# Tuning a minibinder against a putative integrase N-terminal domain

The surface this binder covers is mostly helical, with leucines, an alanine and a phenylalanine set among charged side chains. It belongs to a putative integrase N-terminal domain-containing protein from a Gammaproteobacteria bacterium.

Target sequence: MRQLHFDLLRLLEDDRRGSHATRRARRFALAQAAETLHGLGYRGLRARGFKGRHVDALVAEWRRQGLSDGTVKNRLAHLRWLARRIGKPGIVRKDNASYGVGSPCGT

Starting minibinder, 66 residues: QNKKLSYDKQFFEIFKELRKMGASKKDAKMAANIVINAAKIAYGDDKPLLDLLKSRATDIYKFFLQ

Predicted starting complex, target first:
């Protein structure tokens, strides 16, 4: 497994808050984000190395794939969790509309 | 022999493997899609070997979904 996967698993294991279903959804969303970034050429990335540009690249790719606004919103929520866990809450912009995600419903 | 299969065939082979491991249909599709979509971004028409993508998908299922 890649170093980013190990970093994410360690962060996920250290935060036991929330239901089993919620933690599982977060594990899936972060695995998906990690694979997408690797495919986009972000090789050797560590979790603490996440930056705003990585979030932007993920959202751009998810929108290119035609994922719904609701799906992108849910994935952004998981990235905000990650941003907080690495001490960098500002790497994900607070306003989903700044990423071109139009729906304010669905959290 | 690790042949360069089409992405559709690689998806199917990965899906079957995950189902053998006990993944639900939904989870097997999710893990296979993650790996195949990332591979399409990275490799385009120069498809990677099935063993590479299968290994990545099984790791995702084992450690993130199971």
């Amino acid at each position: 497994m890649r170093q980013l996967h190990f970093d994410l698993l360690r962060l996920l294991e250290d935060d036991r808050r929330g239901s089993h279903a919620t933690r599982r959804a977060r594990r899936f969303a972060l695995a998906q984000a990690a694979e997408t970034l690797h495919g986009l050429g972000y090789r050797g990335l560590r979790a603490r190395g996440f930056k705003g540009r990585h979030v932007d690249a993920l959202v751009a790719e998810w929108r290119r794939q035609g994922l719904s606004d609701g799906t992108v919103k849910n994935r952004l929520a998981h990235l905000r969790w990650l941003a907080r866990r690495i001490g960098k809450p500002g790497i994900v912009r607070k306003d989903n509309a700044s990423y071109g995600v139009g729906s304010p419903c669905g959290t | 022999q690790n042949k360069k299969l089409s992405y559709d065939k690689q998806f199917f082979e990965i899906f079957k493997e995950l189902r053998k491991m006990g993944a639900s249909k939904k989870d097997a599709k999710m893990a296979a899609n993650i790996v195949i979509n990332a591979a399409k971004i990275a490799y385009g028409d120069d498809k990677p070997l099935l063993d590479l993508l299968k290994s990545r998908a099984t790791d995702i299922y084992k450690f993130f979904l199971q």

The binder's second helix runs across the target from R24 and F28, past E35, to G39 and L40. Its third helix also meets target F28 and E35 and reaches the target's N-terminal residues. All structures and binding outcomes here come from computation, with no laboratory measurement behind them.

Each mutant is built on, and compared with, the working design, meaning the best design so far. Changes are always in the binder.

## I41T+A42K

In helix 2, I41 rests against target G39, L40 and E61, and A42 against G39. The predicted binding verdict for I41T+A42K: worsened.

T41 keeps target G39 and L40 and hydrogen-bonds to E61. K42 hydrogen-bonds to target H38 but approaches R2 and R43. Charge repulsion or the smaller nonpolar surface at 41 may outweigh the new bonds.

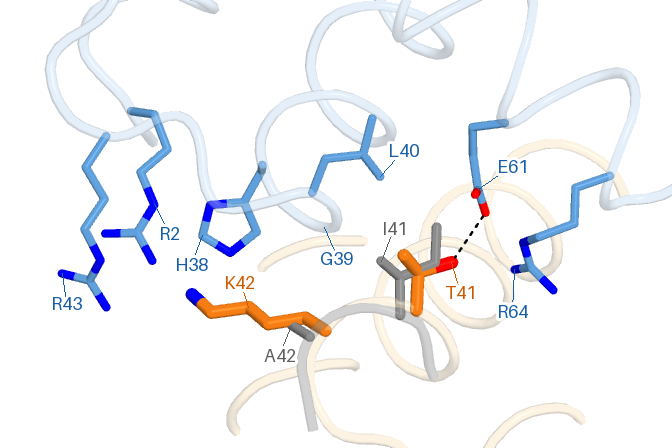
I41T+A42K, with old side chains gray, new ones orange, and target residues including R2, H38, G39, R43 and E61 blue. Throughout, dashed lines are the polar contacts of just the one model drawn; the text counts only contacts that most of the models share.

## L49N+R56D

Loop residue L49 has no steady target contact. R56, in helix 3, forms a salt bridge with target E35 and lies near R2. In the model, L49N+R56D seems strongly unfavorable to binding.

No reliable arrangement of the complex emerges. Aspartate facing target E35 is a plausible cause, though losing the leucine could also disturb the binder's fold.

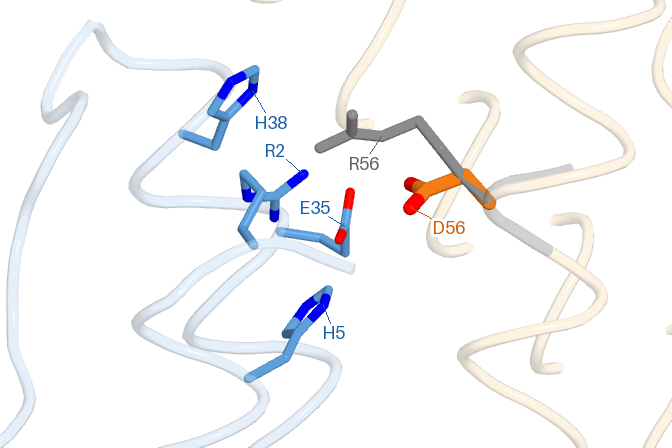
R56D, overlaid on the earlier design's pose, with target R2, H5, E35 and H38.

## R56D

Here R56, the partner of target E35, changes alone. The R56D complex is predicted to bind far less tightly than the working design.

Again the binder cannot be placed confidently, so this change suffices without L49N. It probably turns an attraction between opposite charges into a repulsion between two carboxylates.

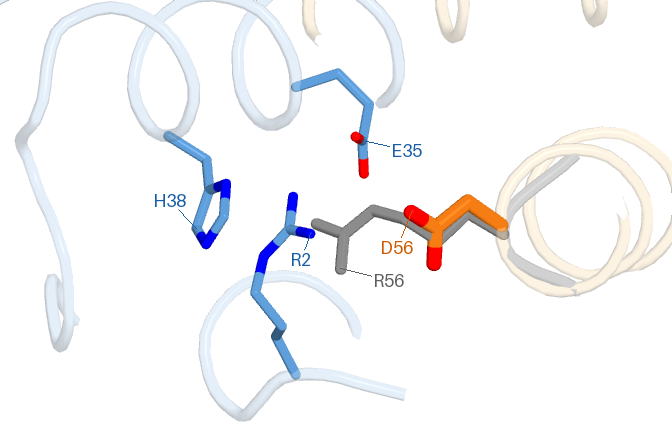
R56D, overlaid on the earlier design's pose, with target R2, E35 and H38.

## D8E+E17F

D8 and E17 sit in helix 1, neither consistently touching the target. With D8E+E17F, the binder is expected to bind worse.

The new residues also stay off the target, so contacts do not explain the decline.

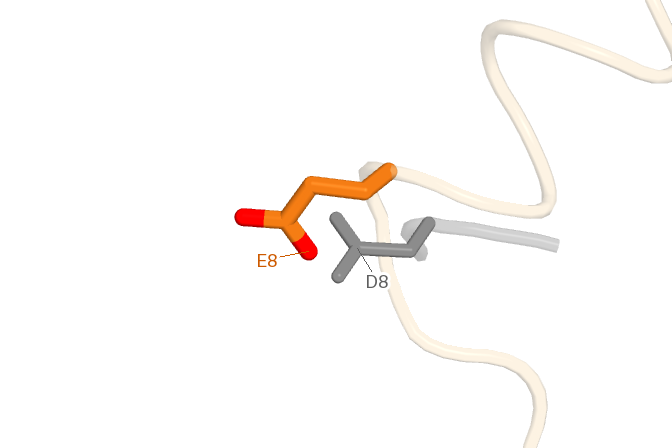
D8E, with no target residue close enough to draw.

## N37R

N37, in helix 2, only grazes target Q65. The computed binding verdict for N37R: worsened.

R37 brushes target Q65 and L67, while binder R56 loses its salt bridge to target E35. The long arginine may shift the binder enough to break that pair while offering little in return.

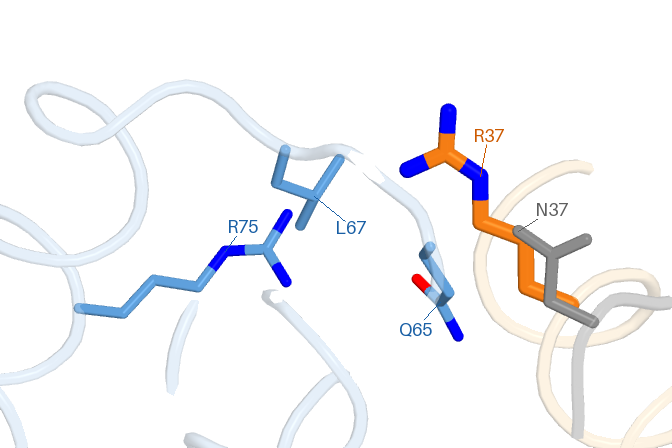
N37R with target Q65, L67 and R75.

## A42D+R56K

A42 lies against target G39, and R56 pairs with target E35. Placed in the working design, A42D+R56K appears highly unfavorable to predicted binding.

The binder's placement becomes uncertain. Lysine keeps the positive charge but lacks arginine's reach and its ability to grip both carboxylate oxygens with paired hydrogen bonds. Aspartate puts a charge into a close contact. Either could be responsible.

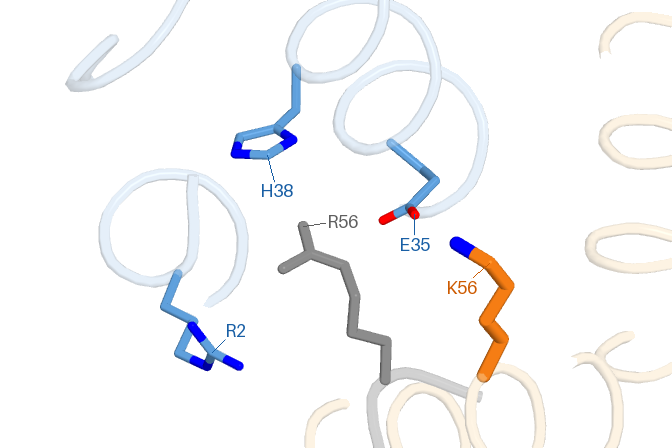
R56K with target R2, E35 and H38.

## A42M+R56Q

The same positions, facing target G39 and E35, now receive uncharged side chains. The modelled A42M+R56Q complex binds far less tightly than the working design.

There is no dependable structure to inspect. Glutamine cannot form a salt bridge, and methionine may be too bulky for alanine's place, but their effects cannot be separated.

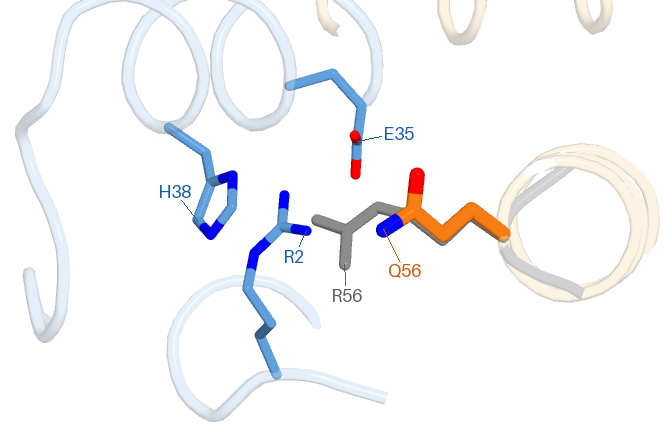
R56Q, overlaid on the earlier design's pose, with target R2, E35 and H38.

## M30V+F64K

M30, in helix 2, leans on target F28. F64, in helix 3, nestles among target H5, L9, R27 and A31, with a backbone hydrogen bond to R27. If M30V+F64K is made, binding is predicted to be much worse.

The complex has no well-defined geometry. Burying lysine in a largely nonpolar site beside an arginine is probably costly, and the shorter valine may also fail to reach target F28.

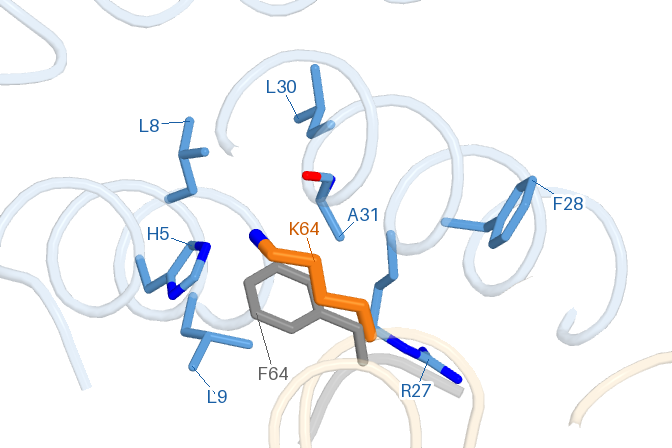
F64K, overlaid on the earlier design's pose, with target residues including H5, L9, R27 and A31.

## S6M

S6, in helix 1, makes no lasting target contact. The predicted binding verdict for S6M: improved. It joins the working design.

M6 stays off the target too. Elsewhere, binder R56 gains contact with target H38 and binder D59 forms a salt bridge with target R2, while binder D59 and F63 release target M1. The benefit may be indirect, through a small adjustment of helix 3.

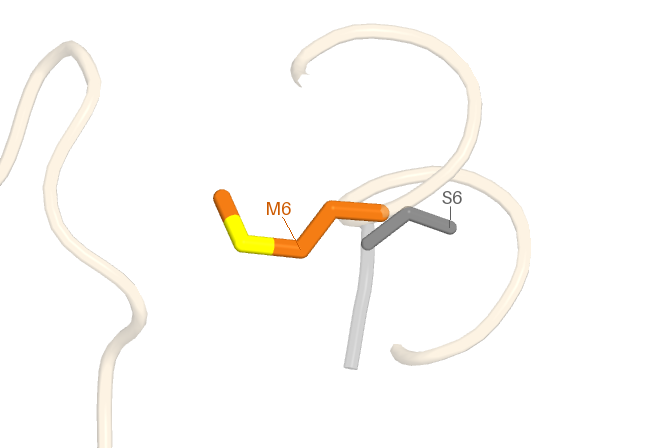
S6M, with no target residue near enough to show.

## I41R+F63Y

I41 touches target G39, L40 and E61, and F63, in helix 3, touches target L9. In the prediction, I41R+F63Y seems very unfavorable to binding.

Both positions keep those neighbors. R41 adds a salt bridge to target E61 but comes close to R64. That repulsion, or a tyrosine hydroxyl in nonpolar surroundings, could explain the loss. A new salt bridge does not guarantee a better design.

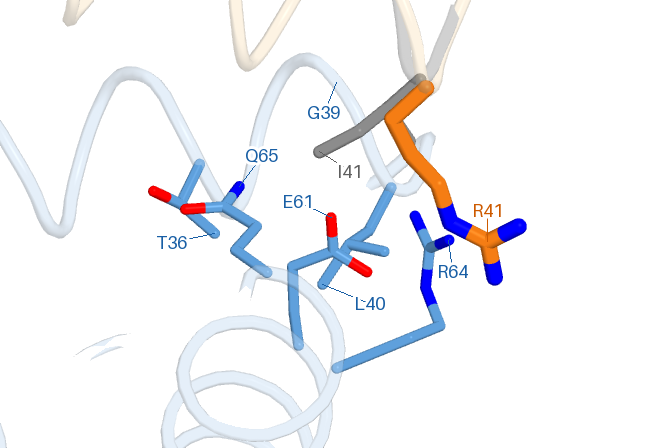
I41R with target residues including G39, L40, E61 and R64.

## E17S

E17, in helix 1, has no regular partner on the target. The E17S complex is computed to bind less tightly than the working design.

S17 finds no partner either, leaving the result unexplained by contacts. Glutamate may support the binder's own helix, which would also fit D8E+E17F.

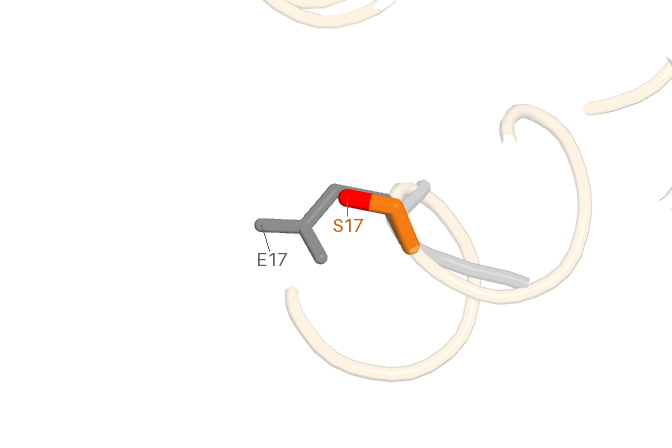
E17S, with no target residue within drawing range.

## F11G+E17S

Neither F11 nor E17, both in helix 1, steadily contacts the target. With F11G+E17S, the binder is expected to bind worse.

Neither replacement engages the target. Glycine tends to destabilize helices, but E17S alone already lowers predicted binding, so the role of F11G is unclear.

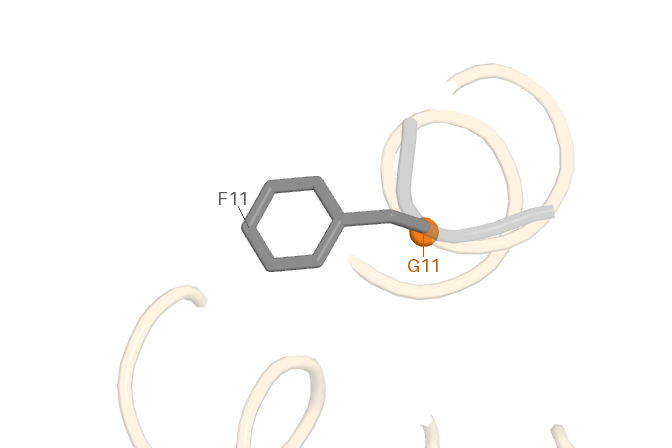
F11G, with no target residue close enough to draw.

## E17S+R56D

E17 is off the interface, while R56 now touches target M1 and H38 as well as pairing with E35. The computed binding verdict for E17S+R56D: greatly worsened.

No trustworthy placement is found, as with R56D alone. The charge reversal probably dominates, even with M6 present.

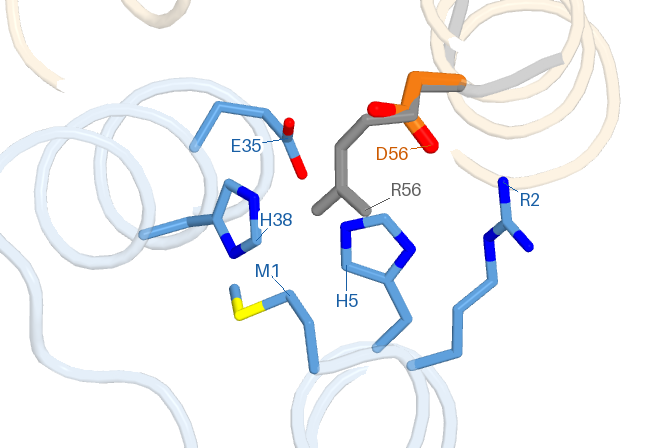
R56D, overlaid on the earlier design's pose, with target M1, R2, H5, E35 and H38.

## Q1N+D46K

Q1, at the N-terminus, and D46, in a loop, both lack steady target contacts. In the model, Q1N+D46K seems favorable to binding, and both changes are carried forward.

Neither new residue engages the target, and binder F64 loses a contact with target L12. This does not account for the gain, and neither change can be credited alone.

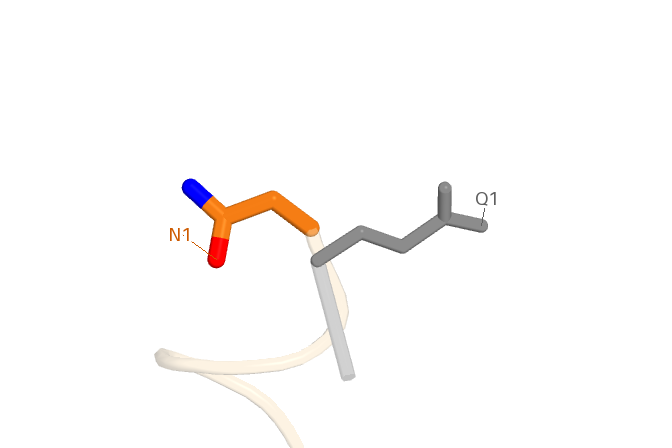
Q1N, with no target residue near enough to show.

## L65S

L65, at the end of helix 3, lies against target F28 and makes a backbone hydrogen bond to R24. The L65S complex is predicted to bind far less tightly than the working design.

S65 only skims target R24. Binder F64 loses target H5 and L9 and its hydrogen bond to R27. New contacts from binder S55, R56 and F63 to target R2, H38 and R27, respectively, do not compensate. Leucine probably anchors the helix end and keeps its neighbor seated.

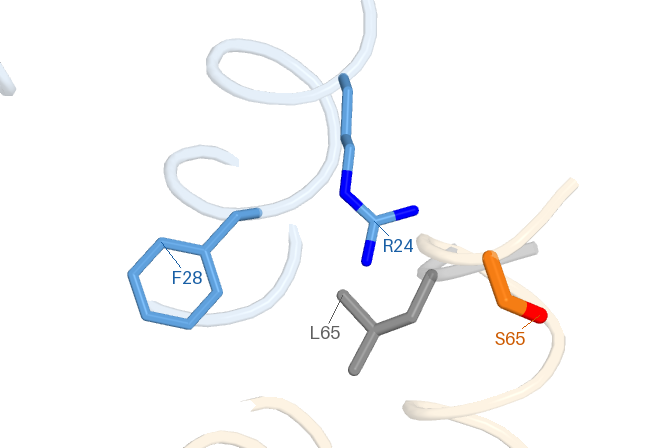
L65S with target R24 and F28.

## F64Q

F64 fills the site formed by target H5, L9, R27 and A31. If F64Q is made, binding is expected to be much worse.

The binder no longer docks in a confident position. This single change suggests that the site needs a large nonpolar side chain, consistent with M30V+F64K: even an uncharged polar residue serves poorly.

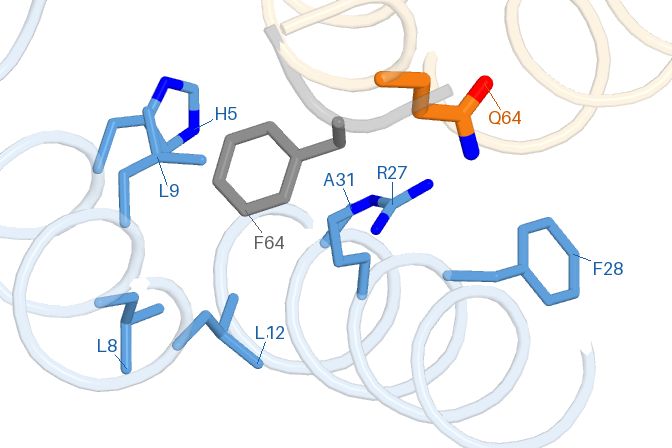
F64Q, overlaid on the earlier design's pose, with target residues including H5, L9, L12, R27 and A31.

## K3S+K26E

K3, in helix 1, and K26, in helix 2, make no persistent target contacts. The predicted binding verdict for K3S+K26E: improved. Both enter the working design.

Neither replacement steadily touches the target, but binder R56 gains contact with target R2, and binder F63 regains target M1. A less positive binder may suit this arginine-rich target, although the earlier gain with Q1N+D46K argues against a simple net-charge rule.

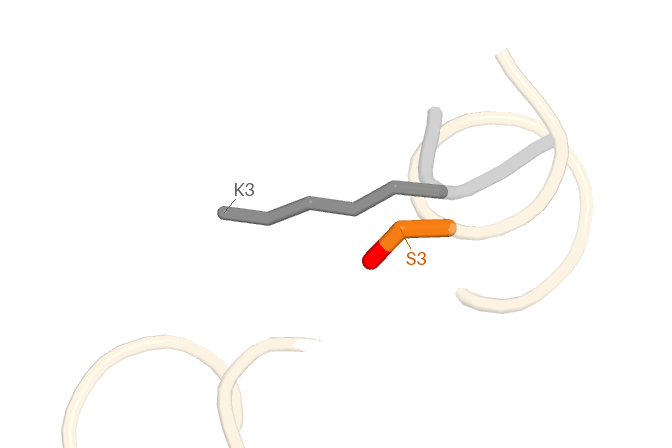
K3S, with no target residue within drawing range.

## Q1N+K3S+S6M+K26E+D46K

The best design overall carries these five changes and is predicted to bind far better than the start, with a confidently modelled interface.

Final sequence: NNSKLMYDKQFFEIFKELRKMGASKEDAKMAANIVINAAKIAYGDKKPLLDLLKSRATDIYKFFLQ

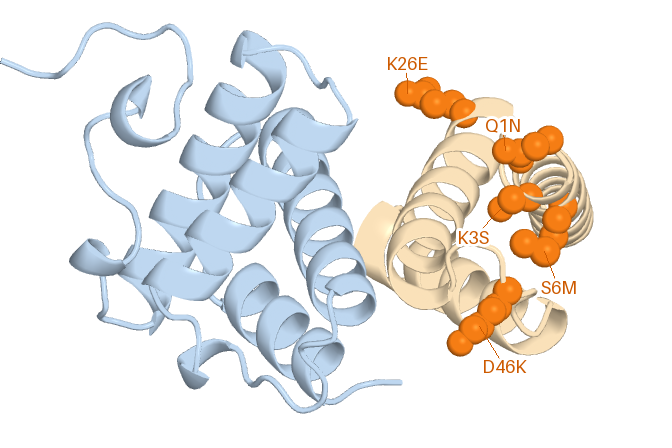
The whole final complex, with the target pale blue, the binder pale orange, and side chains that differ from the start as orange spheres.

## What this target wants from a binder

The predictions favor keeping the original interface and refining the positions around it, since every retained change lacks a steady target contact. The clearest preferences lie in binder helix 3: arginine at 56 to pair with target E35, a large nonpolar ring at 64 among target H5, L9, R27 and A31, and a hydrophobic side chain such as leucine at 65 against target F28.

In helix 2, the favored design pairs D27 with target R24 and lays nonpolar M30, I34, A38, I41 and A42 along the target from F28 to L40, though no mutant tests these individually.

The predictions argue against an acid at binder position 56, polar residues at 64 or 65, and arginine at 37. More tentatively, they discourage positive charges at 41 or 42, near target arginines. They also favor keeping binder E17, so a position away from the interface is not automatically free to change.